# A nanobody against a peptidase S24/S26 domain

This site on a bacterial peptidase S24/S26A/S26B/S26C domain-containing protein mixes hydrophobic strand residues with glutamines and charges of both signs. A binder has to cover the nonpolar surface while replacing the hydrogen bonds that nearby polar groups would otherwise make with water. Every structure below, and every gain, loss or neutral effect, is a computational estimate rather than a measurement.

Target sequence: MARSGENFALRVKGESMRDDGILPGDIVIVHKQSTARNGQTVLALVNQEATIKKYYRKAARIELHPANTEMKPIIVTPKDDFQIQGIVIGLIRHCE

Starting nanobody (VHH): QVQLVESGGGLVQPGGSLRLSCAASRSISSLLLVGWYRQAPGKERESVASHNILGNTYYADSVKGRFTISRDNAKNTVYLQMNSLKPEDTAVYYCTTITFLDQERSWGQGTQVTVSS

Computed backbone of the complex, before any changes:
Amino acid sequence: MARSGENFALRVKGESMRDDGILPGDIVIVHKQSTARNGQTVLALVNQEATIKKYYRKAARIELHPANTEMKPIIVTPKDDFQIQGIVIGLIRHCE
Amino acid sequence: QVQLVESGGGLVQPGGSLRLSCAASRSISSLLLVGWYRQAPGKERESVASHNILGNTYYADSVKGRFTISRDNAKNTVYLQMNSLKPEDTAVYYCTTITFLDQERSWGQGTQVTVSS
Repeated sequence: MARSGENFALRVKGESMRDDGILPGDIVIVHKQSTARNGQTVLALVNQEATIKKYYRKAARIELHPANTEMKPIIVTPKDDFQIQGIVIGLIRHCE
Repeated sequence: QVQLVESGGGLVQPGGSLRLSCAASRSISSLLLVGWYRQAPGKERESVASHNILGNTYYADSVKGRFTISRDNAKNTVYLQMNSLKPEDTAVYYCTTITFLDQERSWGQGTQVTVSS
């Protein structure tokens, strides 16, 4: 369900969200916002590099997890610049 | 792919000011991030300032309070106002962007800023 407010389309480039069924070439719809809940898939900037990952806030750190067991999470430390740009709220795929 | 053309670099005395400009080949309102990096001789390239799609800014600690990033969407231009310049600010300054759709990073050719002591 699309939320009100500004949304963006992004093309998925890699395999990091494969196990959530988000495949290279898919278009994800990202709702513009600066916060997220645990388990949501976010578009984030980490040290000015873009990434799409599952967001988890732990007691002392933020972890950005791929939905891909073959890939490693990004651990956000206090020295990192971390900014959520939005959450993935939809998927557009050519149907088969 | 976004083409980026920087201008406004030059030679300035310590304490002086410069305004860098970066003209983009497409609408900057459609970019996830616009920003500036710099690379001093013998140093790694470092981020200086950026402006993201949410309207938030980032500044490196070394430039906070002295540098201001801004944008003019009508002119597709990003600016870096550099005040109270120090010799340590001497570097090649690069404009950079990340697109929404493909998350591709693009770089300008760079503009030299020299602060002579």

Residues are numbered sequentially along each chain, not by an antibody scheme. Each variant is made from and compared with the reference, meaning the best design so far. All substitutions are in the binder.

## CDR3 and CDR2 side chains

Q103V replaces a CDR3 glutamine that rests against target Leu10. The substitution appears inconsequential for predicted binding, and the starting design remains the reference. Valine keeps the Leu10 contact, suggesting that this packing does not need an amide.

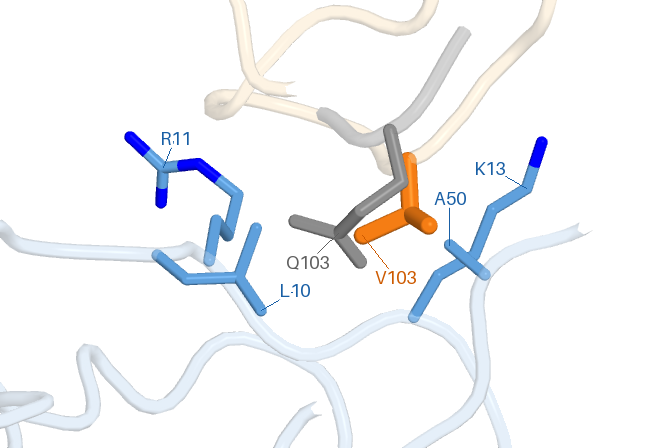
Q103V near target Leu10, Arg11, Lys13 and Ala50, with the old side chain gray, the new one orange and target residues blue. Throughout, dashed lines are the polar contacts of just the one model drawn; the text goes by what most predictions agree on, which may be fewer bonds.

Y58W enlarges a CDR2 tyrosine that lies against target Gln48 and Asp81. With Y58W, the binder is predicted to be on par with the reference, so tyrosine stays. Tryptophan keeps both contacts and hydrogen-bonds to Asp81, but binder Leu32 loses its packing against target Leu45 and Gln85, which may offset the gain.

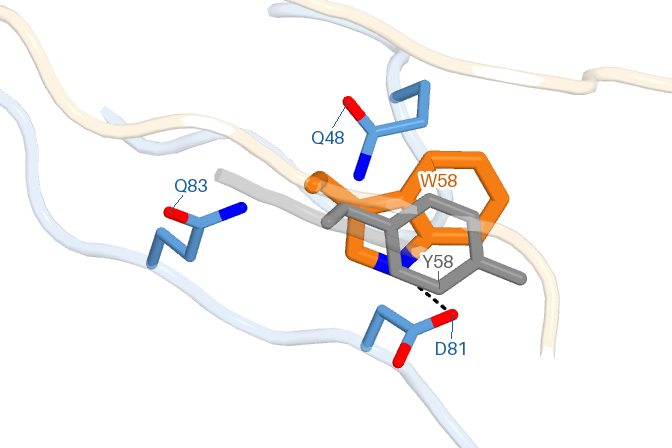
Y58W beside target Gln48, Asp81 and Gln83.

R105E reverses the charge of a CDR3 arginine that hydrogen-bonds to the backbone of target Gln48 and forms a salt bridge with target Glu49. All told, the variant is predicted to bind far more weakly and is dropped. It cannot be placed reliably on the target. Glutamate cannot donate the backbone hydrogen bond and would probably repel Glu49.

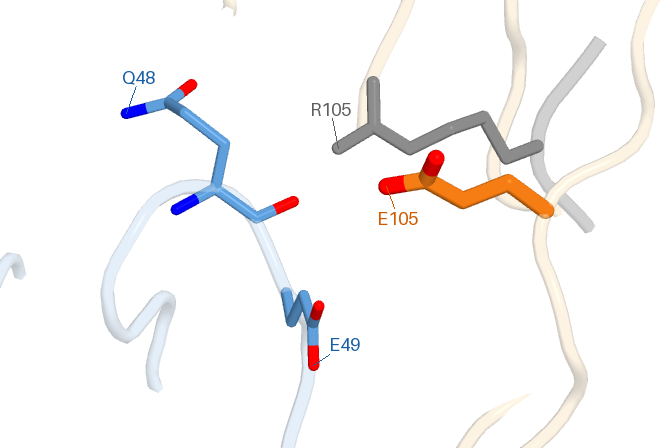
R105E with target Gln48 and Glu49.

I53Y + L54Y + R105Q changes the same arginine along with two CDR2 residues. Binder Ile53 touches target Phe8, Lys32 and Gln85 and makes a backbone hydrogen bond to Lys32, while binder Leu54 touches target Lys32, Ser34 and Gln85. In this variant, the modelled association is far weaker than in the reference, which stands. No dependable pose emerges. Crowding by the tyrosines and loss of the positive charge are both plausible causes, but they cannot be separated.

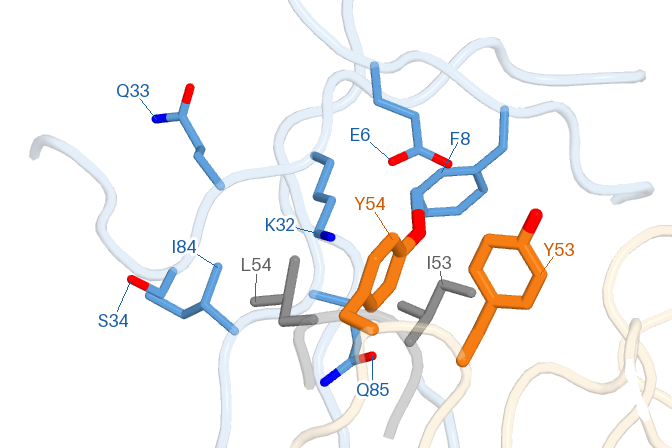
I53Y + L54Y near target Phe8, Lys32, Ser34 and Gln85.

R105I puts a branched hydrocarbon in place of the arginine that engages target Gln48 and Glu49. In the predictions it underperforms the reference by a wide margin, and arginine stays. The binding geometry is again uncertain. Since isoleucine is uncharged, repulsion cannot explain this loss, and the position seems to need a long, positive hydrogen-bond donor.

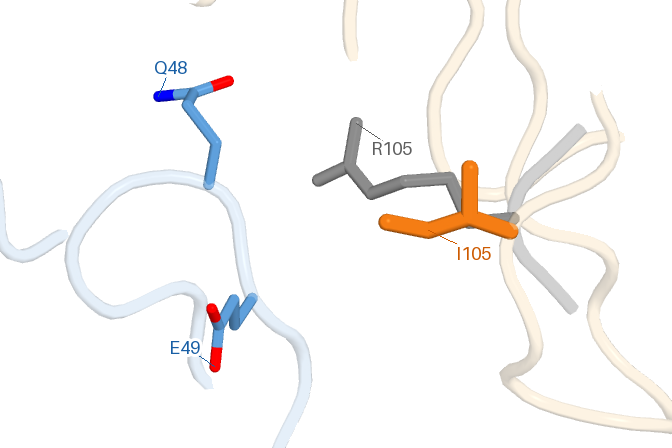
R105I with target Gln48 and Glu49.

E104D shortens a CDR3 glutamate that only grazes target Lys13. The predicted consequence is strengthened binding, and this variant becomes the reference. Aspartate lies against Lys13 and forms a salt bridge with it, perhaps because the shorter chain holds its carboxylate in place more readily. Elsewhere, binder Ser50 gains a hydrogen bond to target Gln48, while binder Leu32 and Leu101 lose packing against target Leu45 and Arg11, respectively.

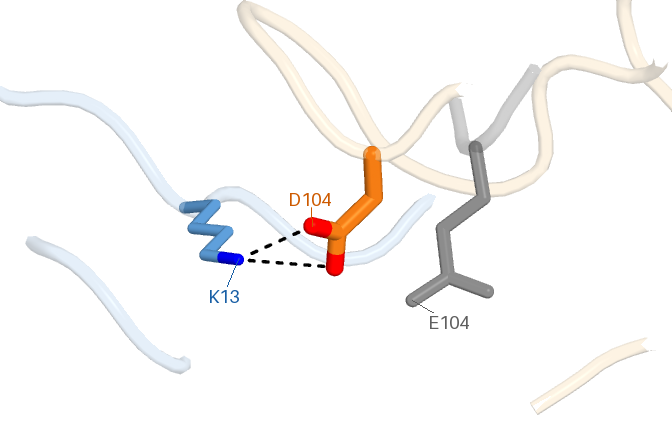
E104D beside target Lys13.

Y58I removes the phenol ring that contacts target Gln48 and Asp81. It appears detrimental to computed binding and is not kept. Isoleucine touches target Asp81 and Gln83 but no longer Gln48. A purely nonpolar side chain may be a poor neighbour for the aspartate, shielding it from water without offering a hydrogen bond.

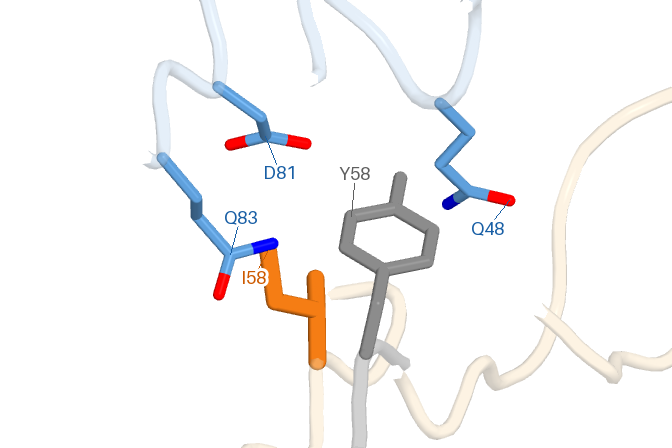
Y58I among target Gln48, Asp81 and Gln83.

S50Q + Y58L + D102E alters both loops. In the reference, binder Ser50 hydrogen-bonds to target Gln48, binder Tyr58 meets target Gln48 and Asp81, and binder Asp102 touches target Gly14. These substitutions give what is expected to be a much poorer binder, and none is carried forward. With no trustworthy model of the complex, the loss cannot be traced to any one of them.

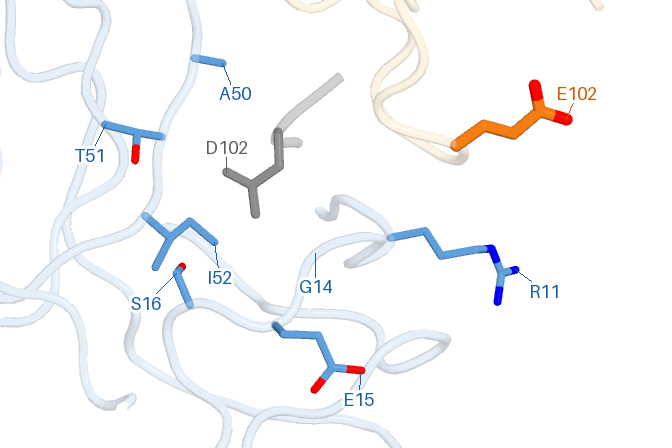
D102E, with the variant laid onto the earlier design's pose, near target Arg11, Gly14, Glu15 and Ser16.

## CDR3 at the target's Phe8 to Arg11 strand

F100L exchanges a CDR3 phenylalanine, which leans on target Arg11 in the reference, for a smaller aliphatic residue. Overall, the variant is predicted to bind more strongly, and it becomes the reference with E104D retained. Leucine nestles against target Phe8 and Leu10, and its backbone hydrogen-bonds to the backbone of Arg11. Binder Leu32 also regains target Leu45. The smaller side chain probably fits the hydrophobic patch in a way that lets the main chains pair.

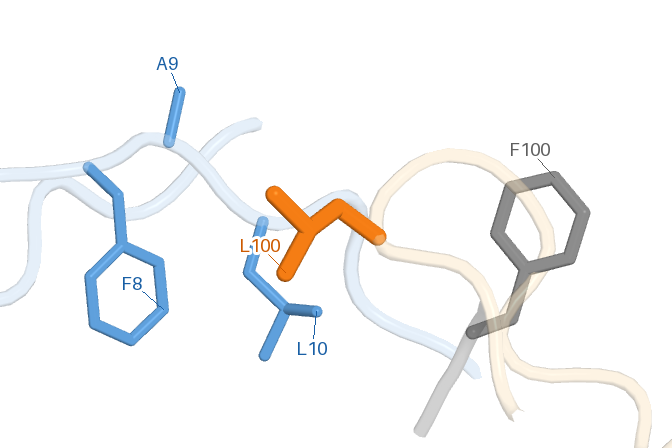
F100L, with the old binder laid onto the new pose, beside target Phe8, Ala9 and Leu10.

## CDR2 near target Asp81 and Gln83

Y58R introduces a positive charge where tyrosine touches target Gln48 and Asp81. The modelled association is about as strong as in the reference, which is unchanged. Arginine forms a salt bridge with Asp81 and contacts target Gln83. However, binder Leu33 and Asn52 both lose contact with target Leu45, which may cancel the benefit of the charge pair.

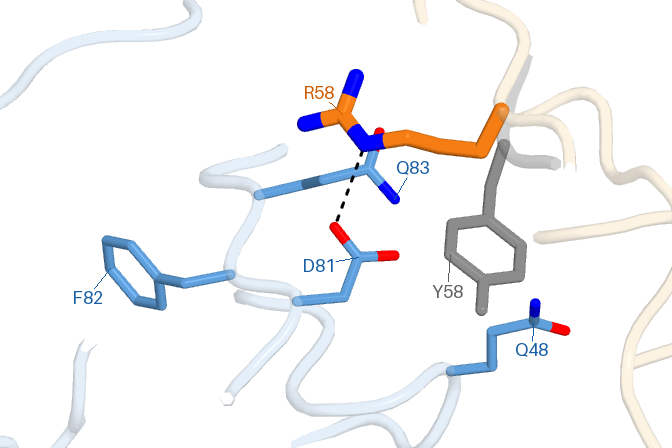
Y58R with target Gln48, Asp81, Phe82 and Gln83.

Y58Q replaces the same tyrosine, next to target Gln48 and Asp81, with a flexible amide. Its computed standing is below the reference, so it is set aside. Glutamine hydrogen-bonds to target Gln83 and gives up both original partners. Binder Tyr37 and Ser47 take up Gln48, but this apparently does not make up for leaving Asp81 and for reduced packing on target Leu45.

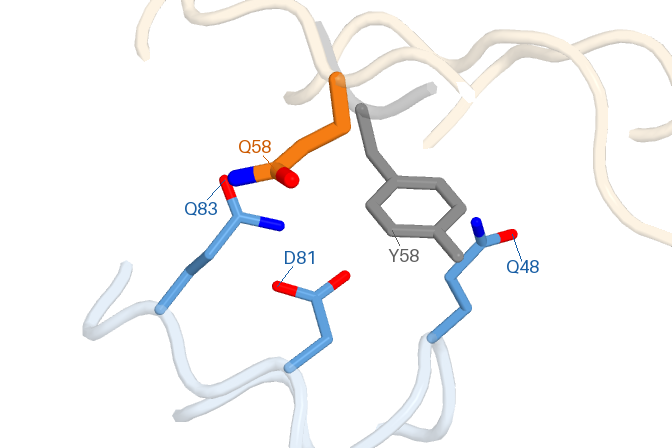
Y58Q near target Gln48, Asp81 and Gln83.

Y58S trades the ring lying on target Gln48 and Asp81 for a small hydroxyl side chain. The expected consequence is preserved binding, and the reference keeps its tyrosine. Serine hydrogen-bonds to Asp81, while binder Tyr37 contacts target Asn47 and Gln48. Size therefore seems secondary here. Tyrosine, tryptophan, arginine and serine all reach Asp81 and carry a polar group, whereas isoleucine lacks such a group and glutamine engages a different residue.

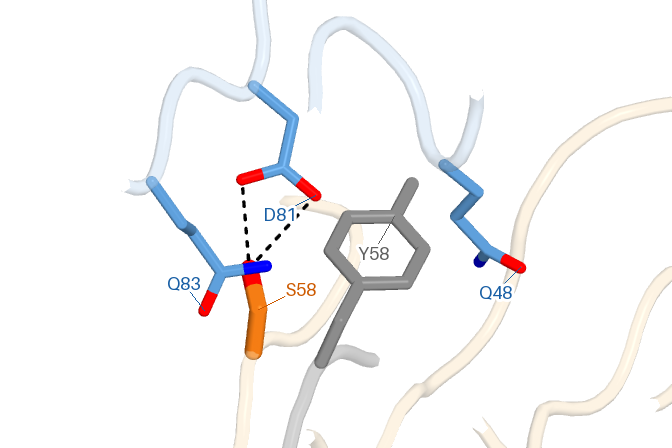
Y58S near target Gln48, Asp81 and Gln83.

## Strand contacts across the three loops

N56Q + Y58R + Q103L spans CDR2 and CDR3. Binder Asn56 scarcely reaches target Gln83, and binder Tyr58 touches target Gln48 and Asp81. Binder Gln103 contacts target Leu10 and Lys13 and hydrogen-bonds to the backbone of target Arg11. The combination appears beneficial to predicted binding, and all three substitutions enter the reference.

Binder Gln56 now hydrogen-bonds to target Gln83, as binder Asn52 loses its own bond there, and binder Arg58 pairs with target Asp81. Binder Leu103 sits among target Leu10, Leu43, Ala50 and Ile52, and binder Asp102 gains a main-chain hydrogen bond with target Arg11. Burying leucine in that hydrophobic cluster is a plausible source of the gain, given that Y58R alone is neutral, but no variant isolates its contribution.

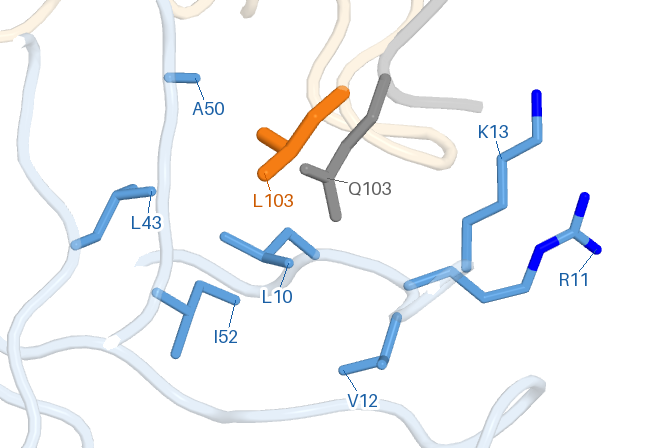
Q103L among target Leu10, Leu43, Ala50 and Ile52.

D102T removes the charge of a CDR3 aspartate that now makes both a salt bridge and a main-chain hydrogen bond with target Arg11 and touches target Lys13. With D102T, the binder is predicted to be poorer than the reference, so aspartate stays. Threonine only brushes Lys13. Binder Leu101 takes over the backbone pairing with Arg11, but the salt bridge is gone, which probably accounts for part of the loss.

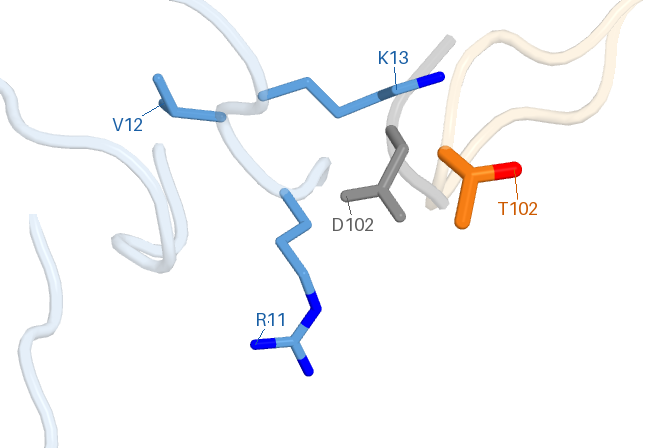
D102T beside target Arg11, Val12 and Lys13.

L33G deletes a CDR1 side chain that covers target Leu45 and Gln48. All told, the variant is computed to bind more weakly and is not kept. Glycine makes no lasting contact, and CDR3 also loses some of its hold on target Leu10 and Arg11. Lost hydrophobic burial is a likely cause, possibly compounded by a more flexible backbone.

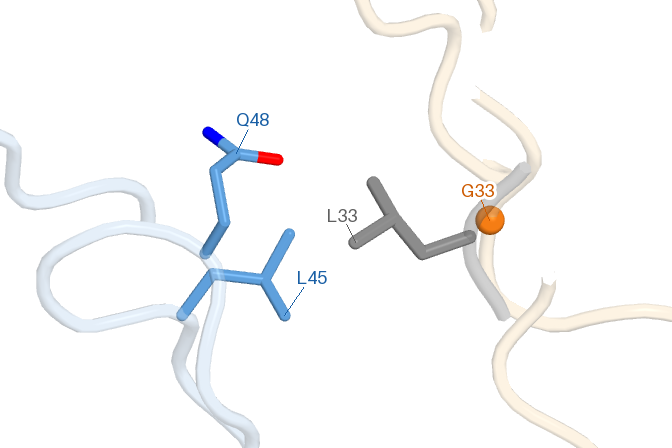
L33G with target Leu45 and Gln48.

N52H places an imidazole ring where a CDR2 asparagine rests on target Gln85. In this variant, the predicted association is weaker than in the reference, and asparagine stays. Histidine touches target Leu45 and hydrogen-bonds to target Gln83, while binder Ser50 loses its bond to target Gln48. These mixed changes do not clearly explain the result.

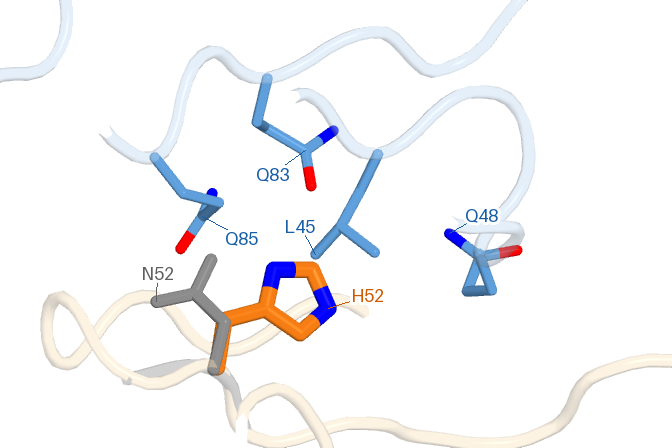
N52H among target Leu45, Gln48, Gln83 and Gln85.

## CDR3 at target Gln48 and Glu49

R105K substitutes lysine for the arginine that bonds to the backbone of target Gln48 and pairs with target Glu49. In predicted binding it matches the reference, which keeps its arginine. Lysine retains the backbone hydrogen bond and lies against Gln48, without the salt bridge. That particular ion pair thus seems dispensable when a positive donor still reaches the backbone.

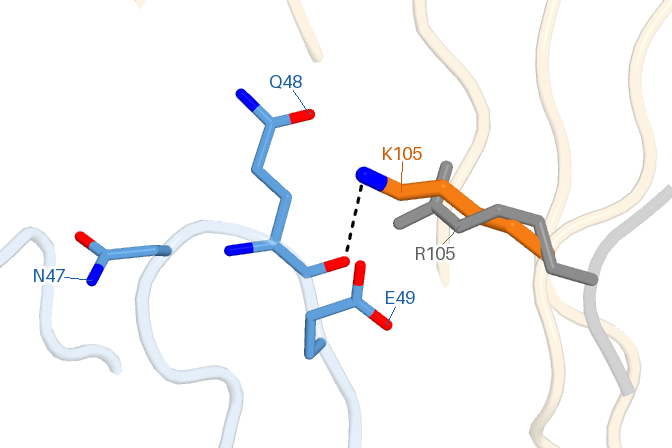
R105K near target Asn47, Gln48 and Glu49.

## The whole interface

The best design carries N56Q + Y58R + F100L + Q103L + E104D. It is predicted to bind far better than the starting nanobody, although confidence in its modelled interface is only moderate.

Final sequence: QVQLVESGGGLVQPGGSLRLSCAASRSISSLLLVGWYRQAPGKERESVASHNILGQTRYADSVKGRFTISRDNAKNTVYLQMNSLKPEDTAVYYCTTITLLDLDRSWGQGTQVTVSS

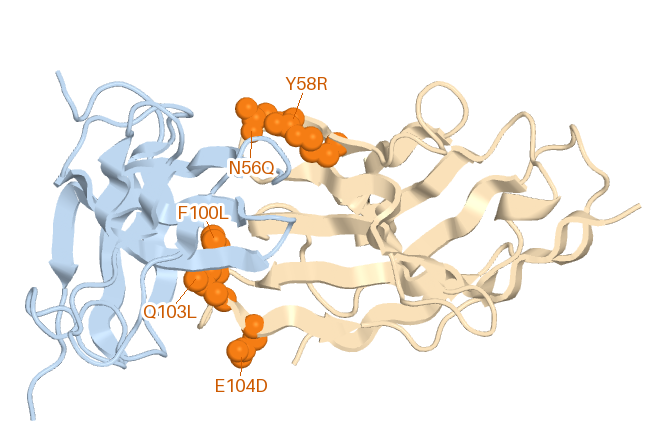
The final complex, with the target pale blue, the binder pale orange and the side chains that differ from the start shown as orange spheres.

The predictions favor a CDR3 that pairs its backbone with target Arg11 and brings aliphatic side chains to the nearby hydrophobic surface. Binder Leu100 covers target Phe8 and Leu10, while binder Leu103, supported only as part of a combination, meets target Leu10, Leu43, Ala50 and Ile52. Complementary charges surround this core: binder Asp102 faces target Arg11, binder Asp104 faces target Lys13, and arginine or lysine at binder position 105 reaches the backbone of target Gln48.

In the other loops, the models favor leucine at binder position 33 over target Leu45, and a side chain with a polar group at binder position 58 that reaches target Asp81. Binder Leu32, Ile53 and Leu54 add packing and binder Gln56 bonds to target Gln83, though none is tested alone.

The clearest thing to avoid in the binder is an acidic or hydrophobic residue at position 105. The predictions also disfavor threonine at 102, glycine at 33, histidine at 52, and isoleucine or glutamine at 58. A new hydrogen bond or salt bridge does not by itself ensure better predicted binding, so each has to be weighed against the contacts lost elsewhere.